# Designing an antibody Fv against the ISDra2 transposase TnpA

TnpA is the transposase of the ISDra2 insertion sequence from Deinococcus radiodurans. The site considered here combines strands, loops and helices, with a mixture of nonpolar, polar and charged side chains.

Target sequence: MTYVILPLEMKKGRGYVYQLEYHLIWCVKYRHQVLVGEVADGLKDILRDIAAQNGLEVITMEVMPDHVHLLLSATPQQAIPDFVKALKGASARRMFVAYPQLKEKLWGGNLWNPSYCILTVSENTRAQIQKYIESQHDKE

Starting Fv: VH: QVQLVQSGAEVKKPGASVKVSCKAFGYIFLTYTIHWVRQAPGQGLEWVGWIFPSNGDTNYAQKFQGRVTMTRDTSISTAYMELSRLRSDDTAVYYCARDFLKTLIFDIWGQGTMVTVSS VL: DIQMTQSPSSVSASVGDRVTIACRASESIGGELNWYQQRPGKAPQLLIYAADLLESGVPSRFSGSGSGTDFTLTINSLQPEDFATYYCQQAYSLPVTFGGGTKLEIK

Modelled complex:
């Protein structure tokens, strides 16, 4: 299984040009493998909604049983801590409402591990991102 | 396929330093914290510290503060642990282990490096 | 620092037996407890994480349970390859701490 990483293209705003793309990764609290079946599908829909509400473009998204990875495009007005908080925080709240069964393993009210990894997309990191994505889908 | 391969056994005198390497294969080195854990002969496991390869951040057990340095070379997917001012009670097998996103779950371990400190 | 206490320190058992190993944390760690198996001369291997989740490839005869401070590892129907030393490890906070180990020997 191979993800296609889209070519980096410059974008325009009023009085500026930019290319701000990130690979963002985070995992479930305790690495519980709860993101399966309808829970995974629901999470994808919720994250697309949150991204749209925050003006983020989701280029690629994959939900694995215990972690999430996004390739996303942001604008110069968006700070990394702000959009990570929006994606992780709002998704956790909405997921517990939509799938109350998650509380059976996550009774502390935390869906996500507090850490995350964010990488800017560049020529040097693109091959590593591609390799990582391939290994997650192959379960290797 | 996914594995951590460590450098070979070392014999050192008290007061010397040792540098052990841990090379990662088959995964994205930058997303996993590398921990170092040691085991004296016939003893249990003792955590030494960790390094996060993407930014080089480290955390060391208090016992090793001032004597241990952890570094990495991301171009060859390799982490290093250097322990200085060696003593006889530093004799141990030193393991590296990986940990996804600082969850403190060590799913893959290196084969271990025996470090012997004797006069 | 969170102290991890394992009991017993050693156990003798026969192939086919059921064995239970205990691990106690000095303060609550929720469900953040991992178990490792170490065969003689080998590196530790992850068996169980988050108290009760089996790592990929681990036989179903292994199971974990517990929360808070008291945790157990159970091995049903021992096999010859299960004779090893078992360590618990808390994943709640730094510094990482391990139990003292439980050596499982063939009778």
């Amino acid at each position: 299984m191979t993800y296609v990483i889209l070519p980096l293209e410059m974008k325009k705003g009023r009085g500026y040009v930019y290319q701000l793309e990130y690979h963002l990764i985070w995992c479930v609290k305790y690495r519980h493998q709860v993101l399966v079946g309808e829970v995974a599908d629901g999470l994808k829909d919720i994250l697309r909604d949150i991204a749209a509400q925050n003006g983020l473009e989701v280029i690629t998204m994959e939900v694995m049983p215990d972690h999430v990875h996004l390739l996303l495009s942001a604008t110069p007005q968006q700070a990394i801590p702000d959009f990570v908080k929006a994606l992780k925080g709002a998704s956790a709240r909405r997921m517990f409402v939509a799938y109350p069964q998650l509380k059976e393993k996550l009774w502390g009210g935390n869906l996500w591990n507090p850490s995350y990894c964010i990488l800017t997309v560049s020529e040097n990191t693109r091959a590593q991102i591609q390799k990582y994505i391939e290994s997650q889908h192959d379960k290797e | 396929q996914v594995q951590l391969v460590q450098s070979g056994a070392e014999v050192k005198k008290p007061g010397a330093s040792v540098k052990v390497s841990c090379k990662a294969f088959g995964y994205i080195f930058l997303t996993y914290t590398i921990h170092w854990v040691r085991q004296a002969p016939g003893q249990g496991l003792e955590w030494v510290g960790w390094i996060f390869p993407s930014n080089g951040d480290t955390n060391y057990a208090q016992k090793f503060q001032g004597r241990v340095t952890m570094t990495r070379d991301t171009s060859i997917s390799t982490a290093y642990m250097e322990l200085s001012r060696l003593r006889s009670d530093d004799t141990a097998v030193y393991y590296c282990a990986r940990d996804f996103l600082k969850t403190l779950i060590f799913d893959i371990w290196g084969q271990g490096t025996m470090v012997t400190v004797s006069s | 620092d969170i102290q991890m206490t394992q009991s017993p320190s050693s156990v003798s058992a026969s192939v086919g037996d059921r064995v239970t190993i205990a691990c106690r944390a000095s303060e609550s760690i929720g469900g953040e407890l991992n178990w490792y198996q170490q065969r003689p001369g080998k590196a530790p291997q992850l068996l169980i994480y988050a108290a009760d989740l089996l790592e990929s490839g681990v036989p179903s005869r292994f199971s974990g349970s517990g929360s808070g401070t008291d945790f157990t590892l159970t091995i049903n129907s021992l096999q010859p390859e299960d004779f090893a030393t078992y360590y618990c490890q808390q994943a709640y906070s730094l510094p990482v701490t391990f139990g003292g180990g439980t050596k499982l020997e063939i009778k």

Binder residues are marked VH or VL, and numbering is sequential along each chain. All structures and rankings here come from computed predictions, with no affinity measured. Each candidate is made from the parent, meaning the best design so far.

## CDR-H3 and neighboring loops

What does VH L101I do in CDR-H3, given that the starting Fv has no reliable placement on the target and thus no assignable contacts?

The candidate ranks as poorly as the parent and is dropped. Shifting a branch within one aliphatic side chain is apparently too little to establish a binding mode.

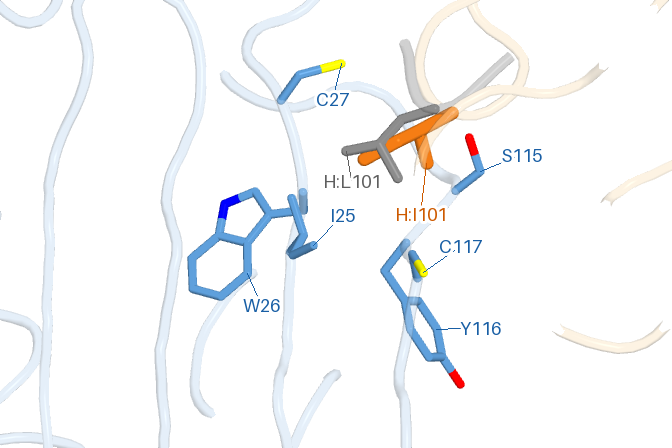
VH L101I is shown with the old side chain gray, the new one orange, and target residues, including Ile25, Trp26 and Cys117, blue. Only one of the repeated predictions is pictured each time, with dashes for its possible hydrogen bonds; the text counts only contacts that most of the models share.

How does the same unplaced parent respond to VH I28V + VH L101A + VL A50S + VL L53Y, spread over CDR-H1, CDR-H3 and CDR-L2?

Its ranking stays just as low, and the mutations are discarded. The placement remains uncertain, so no contacts can explain the result.

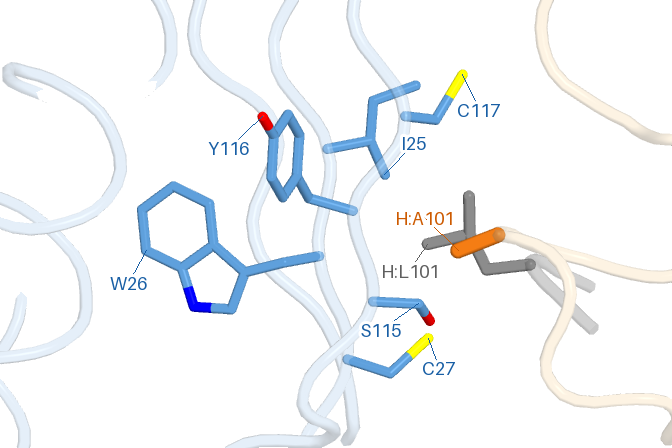
VH L101A appears with target Ile25 to Cys27 and Ser115 to Cys117.

What follows from VL E32D, which shortens an acidic CDR-L1 residue that has no known partner?

Again the candidate ranks no better, and the parent stays. Removing one methylene while keeping the charge leaves the Fv without a dependable orientation.

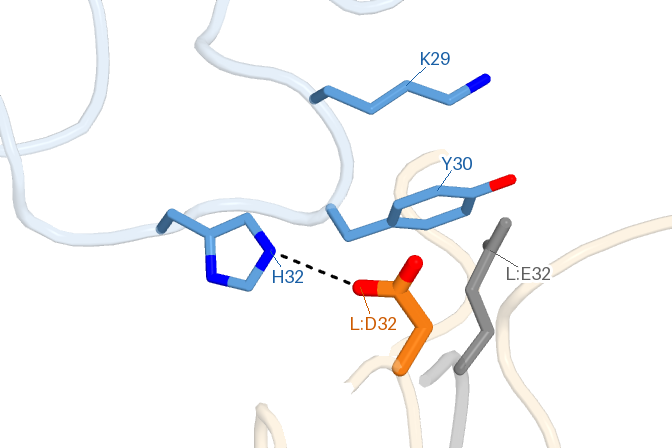
VL E32D is drawn with target Lys29, Tyr30 and His32.

Still without contacts to go by, what should we expect of VH I28L + VH T103A + VL G30D + VL G31I, in CDR-H1, CDR-H3 and CDR-L1?

This candidate ranks higher and becomes the parent. An interface emerges: VH Leu28 rests against target Tyr132, and VH Ala103 against target Arg31. VL Asp30 hydrogen-bonds to target Tyr30, while VL Ile31 packs against it. Replacing two glycines may both stiffen CDR-L1 and supply the polar and nonpolar partners that suit a tyrosine, though no single mutation can be credited.

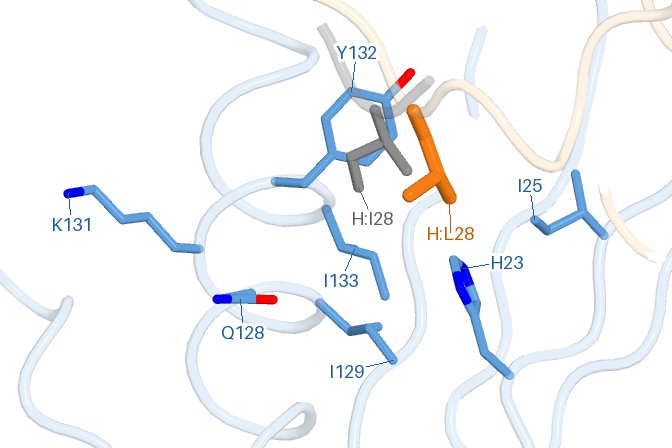
VH I28L is shown with target residues including Ile25, Gln128, Ile129 and Tyr132.

## CDR-H2 and the target strand

VH Leu30 packs against target Leu119, which VH Ser54 only grazes. VH Lys102 brushes target Ser115, and framework VL Tyr49 lies against target Arg31. What does VH L30F + VH S54Q + VH K102S + VL Y49T do?

It is predicted to destabilize the complex greatly and is rejected. The Fv can no longer be placed reliably. Larger side chains may crowd target Leu119, or target Arg31 may lose useful packing, but the causes cannot be separated.

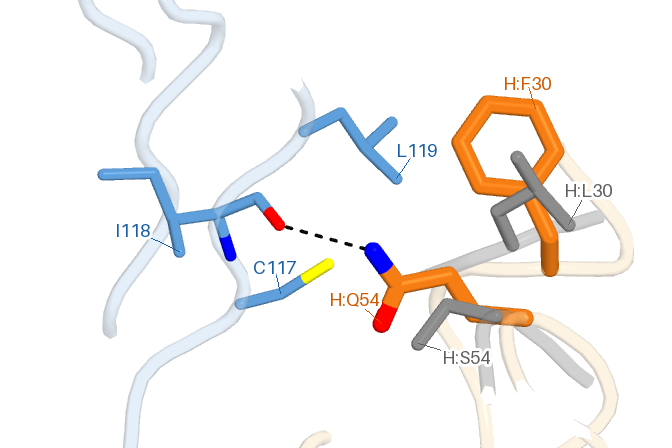
VH S54Q + VH L30F appears with target Cys117, Ile118 and Leu119.

What about VH S54N + VL Y92E, where the CDR-H2 serine grazes target Leu119 and the CDR-L3 tyrosine has no consistent partner?

The ranking hardly moves, so the parent stays. VH Asn54 hydrogen-bonds to the backbone of target Ile118, and VH Leu101 gains packing with target Tyr116, while VL Glu92 finds no steady contact. The new bond may only repay the cost of displacing water, or the two mutations may offset each other.

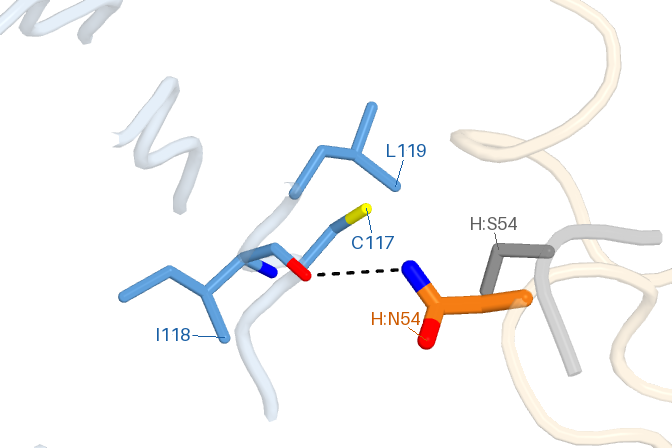
VH S54N is drawn with target Cys117 to Leu119.

VH Thr31 contacts target Ile25, VH Ser54 skims target Leu119, and VL Glu32 and VL Leu53 pack against target Tyr30 and His32, respectively. How does VH T31I + VH S54N + VL E32G + VL L53R fare?

It ranks higher, and all four mutations carry forward. VH Ile31 reaches target Cys117 as well as Ile25, and VH Asn54 again bonds to the target Ile118 backbone. VL Gly32 and VL Arg53 retain only glancing contacts. Elsewhere, VH Lys102 settles against target Ser115, while VH Leu28 leaves target Tyr132. Better nonpolar coverage of the strands and more room beside target Tyr30 are both plausible contributors.

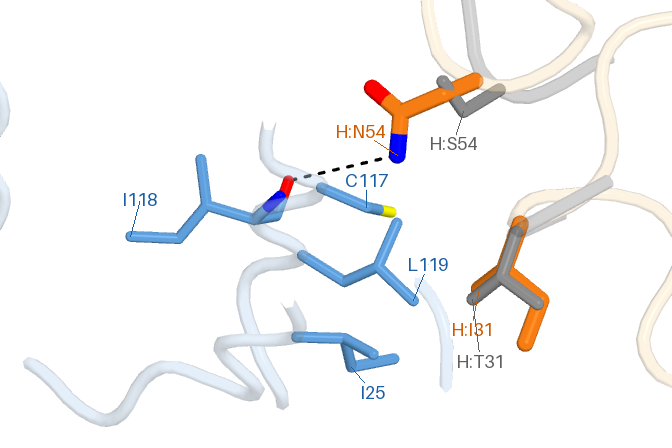
VH T31I + VH S54N is shown with target Ile25, Cys117, Ile118 and Leu119.

## Around target Tyr30 and Arg31

VL Gly32 now scarcely reaches target Tyr30. What happens with VL G32W?

The candidate ranks far lower and is dropped. No reliable binding mode remains, which suggests that this arrangement has no room for an indole ring here.

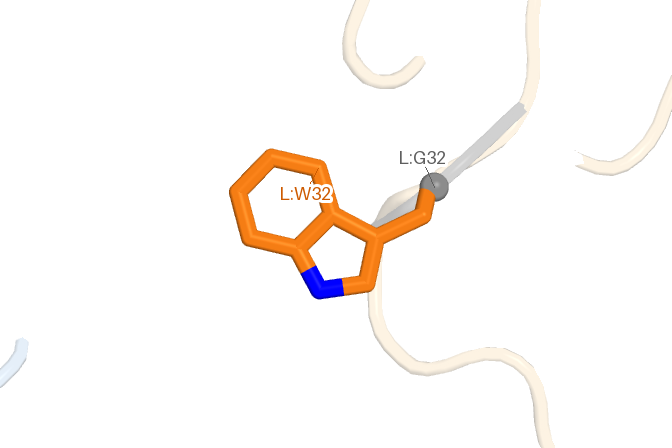
VL G32W is shown with the old binder overlaid on the new pose and no target residue near enough to draw.

VH Phe100 packs against target Cys27, Arg31 and His67, and VH Lys102 against target Ser115. VL Ile31 contacts target Tyr30 and His32, while VL Gly32 skims that tyrosine. What is the effect of VH F100P + VH K102G + VL I31L + VL G32A?

The combination is predicted to destabilize the complex severely, so the parent stays. Placement becomes uncertain. Proline removes a well-connected ring and constrains the CDR-H3 backbone, making it a reasonable suspect, but the other mutations could also contribute.

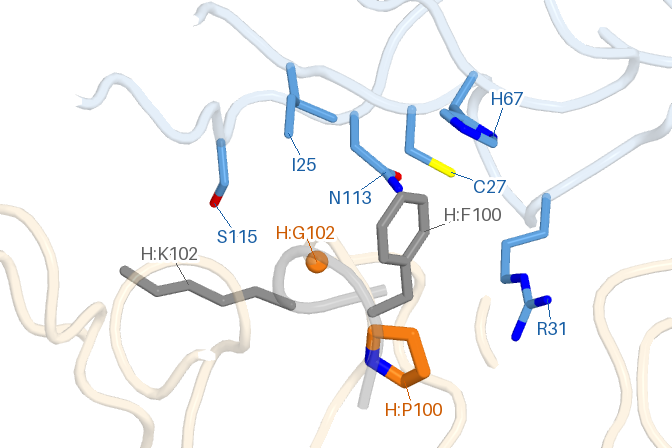
VH F100P + VH K102G appears with target residues including Cys27, Arg31, His67 and Ser115.

How does VH I105L + VL Y49S compare, when the CDR-H3 isoleucine rests on target Arg31 and the framework tyrosine lightly touches target Tyr30, Arg31 and Gln33?

It ranks about level and is not kept. VH Leu105 preserves the packing, whereas VL Ser49 loses steady contact. VH Asp107 gains a salt bridge to target Arg31, and VH Leu28 and VH Ile31 meet target Tyr132. These gains may balance the lost ring, or the ring may matter little.

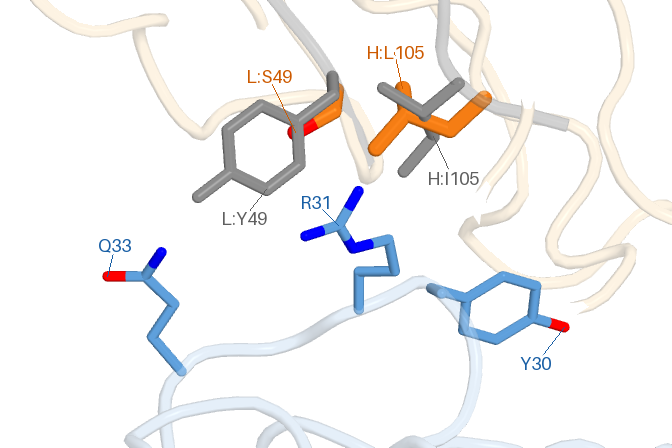
VH I105L + VL Y49S is drawn with target Tyr30, Arg31 and Gln33.

Over in CDR-H2, VH Phe52 lies against target Cys117. What does adding a hydroxyl through VH F52Y change?

Predicted stability is essentially unchanged, and the parent remains. VH Tyr52 hydrogen-bonds to the backbone of target Tyr116. VH Leu28 gains target Gln128 and Tyr132, and VH Ile31 also reaches the latter. The added contacts do not explain the flat result.

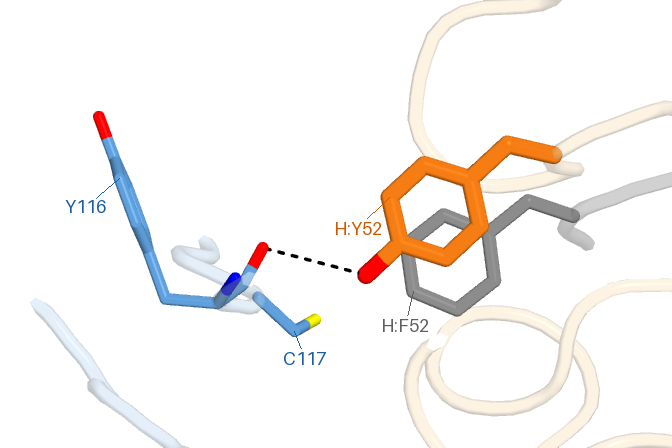
VH F52Y is shown with target Tyr116 and Cys117.

VH Asp107, in CDR-H3, makes only marginal contact with target Arg31. Where does VH D107Q rank?

It ranks lower and is discarded. VH Gln107 does hydrogen-bond to target Arg31, while VH Leu28 gains packing with target Gln128 and Tyr132, and VH Ile31 with target Leu119. A negative charge near the arginine may be worth more than these additions, since electrostatic attraction does not require close contact.

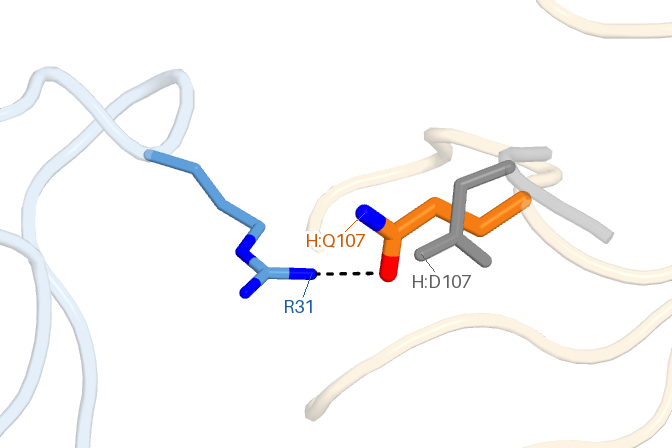
VH D107Q appears with target Arg31.

In this parent, VL Tyr92 brushes target Tyr30. What does VL Y92E do alone?

It is predicted to stabilize the complex and is carried forward. VL Glu92 hydrogen-bonds to target Tyr30, and VH Leu28 regains target Tyr132. A carboxylate is a good acceptor for a tyrosine hydroxyl. The same mutation made no such bond earlier, perhaps because VL Glu32 then occupied space beside the tyrosine and placed a like charge nearby.

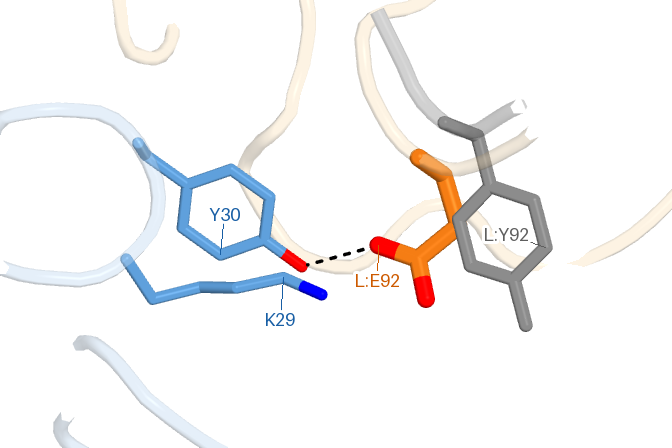
VL Y92E is drawn with target Lys29 and Tyr30.

## The VH and VL sides of the interface

What results when VH F52E replaces the ring resting on target Cys117 with an acid?

The candidate ranks about the same and is not adopted. VH Glu52 has no lasting contact, but VL Arg53 bonds to the backbone of target Gln33, and VL Glu92 packs against target Tyr30. With both tyrosine and glutamate tolerated, VH position 52 seems to contribute little.

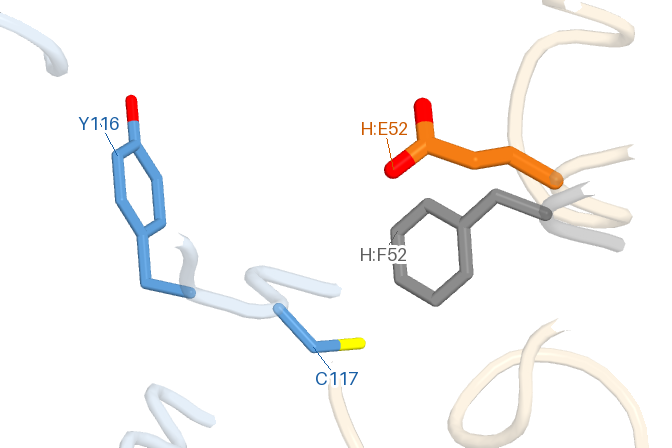
VH F52E appears with target Tyr116 and Cys117.

VH Ile105 contacts target Arg31, and VL Ile31 contacts target Tyr30, His32 and Lys105. VL Asp52 forms a salt bridge with that lysine, while VL Ala91 grazes that tyrosine. How does VH I105Q + VL I31N + VL D52Q + VL A91M perform?

The ranking holds steady, and the parent is retained. VH Gln105 hydrogen-bonds to target Arg31. VL Asn31 bonds to target His32 and packs against it and target Trp107, while VL Met91 rests on target Tyr30. New hydrogen bonds join the VL Ile29 backbone to target Tyr30 and VL Asp30 to target Trp107, and VL Glu92 forms a salt bridge with target Lys29. However, VL Gln52 loses the salt bridge to target Lys105, and VH Leu30 leaves target Leu119. Gains and losses plausibly cancel.

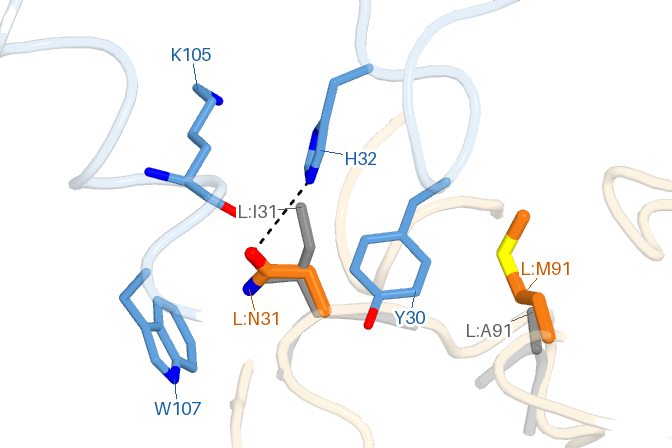
VL I31N + VL A91M is shown with target Tyr30, His32, Lys105 and Trp107.

What does VL G32Y do at the glycine that skims target Tyr30?

A large destabilization of the complex is predicted, so glycine stays. As with tryptophan, the Fv loses its defined placement. Glutamate fitted in an earlier parent, so the likely problem is rigid aromatic bulk.

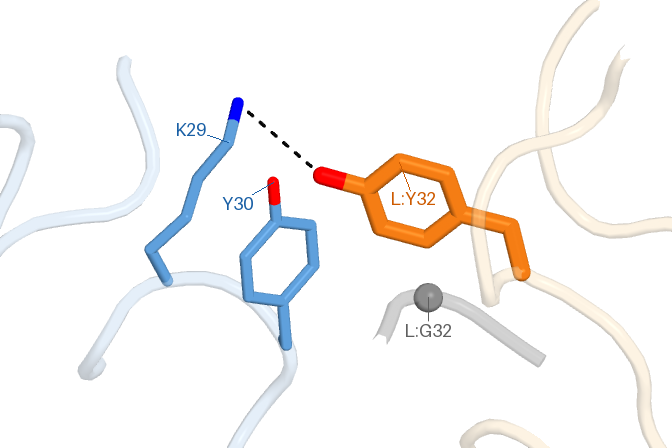
VL G32Y is drawn with target Lys29 and Tyr30.

VH Thr33, in CDR-H1, has no steady partner. VH Lys102 packs against target Ser115 and bonds through its backbone to target Asn113. What comes of VH T33Y + VH K102G?

The candidate ranks higher and becomes the parent. VH Tyr33 takes over the packing against target Ser115, and VH Gly102 keeps the backbone bond, although VH Ile31 loses target Ile25. Removing the lysine side chain may make room for the ring, but neither mutation is tested alone. Glycine is evidently acceptable in this setting, which shifts suspicion for the earlier proline-containing candidate toward its other mutations.

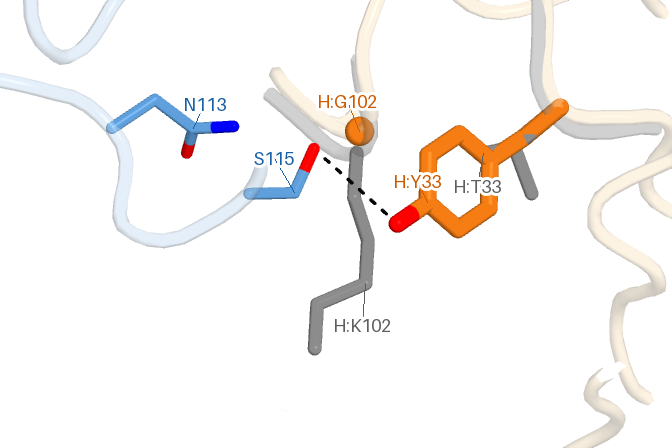
VH K102G + VH T33Y appears with target Asn113 and Ser115.

## The whole interface

This last parent is the best design overall. It ranks far higher than the starting Fv, and its interface is predicted with moderate confidence.

Final Fv: VH: QVQLVQSGAEVKKPGASVKVSCKAFGYLFLIYYIHWVRQAPGQGLEWVGWIFPNNGDTNYAQKFQGRVTMTRDTSISTAYMELSRLRSDDTAVYYCARDFLGALIFDIWGQGTMVTVSS VL: DIQMTQSPSSVSASVGDRVTIACRASESIDIGLNWYQQRPGKAPQLLIYAADRLESGVPSRFSGSGSGTDFTLTINSLQPEDFATYYCQQAESLPVTFGGGTKLEIK

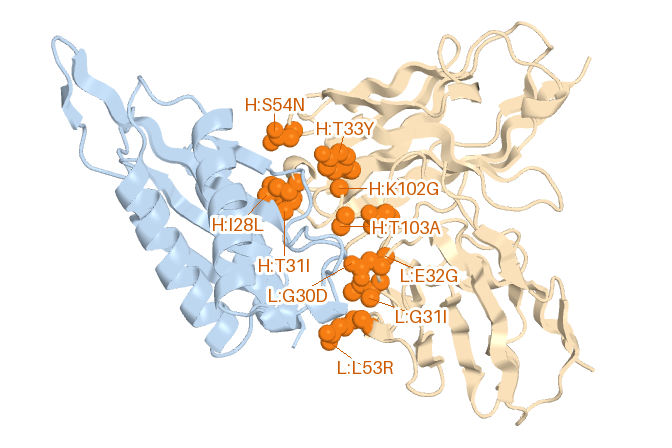
The final complex shows the target in pale blue and the binder in pale orange, with side chains that differ from the start as orange spheres.

The predictions favor nonpolar coverage of the target's strands. VH Phe100 and VH Leu101 cover the patch around target Cys27, while VH Ile31 and VH Leu30 meet target Cys117 and Leu119, respectively. VH Asn54 offers an amide to the target Ile118 backbone. Near target Ser115, the favored pairing is a ring at VH 33 with glycine at VH 102, whose backbone bonds to target Asn113.

Around target Tyr30, the predictions favor an acceptor at VL 92, the only gain isolated by a single mutation, alongside packing from VL Asp30 and VL Ile31. VL Asp30 also bonds to the backbone of target Trp107 and Gly108. Target Arg31 is suited by CDR-H3 packing with an acid nearby at VH 107, and target Lys105 pairs with VL Asp52. VH positions 52 and 105 appear more tolerant.

The predictions disfavor aromatic bulk at VL 32, a neutral amide at VH 107 and, less certainly, proline at VH 100 or larger side chains at both VH 30 and VH 54. Extra contacts alone do not reliably raise the ranking, so each should be weighed against the room, charge and packing it costs.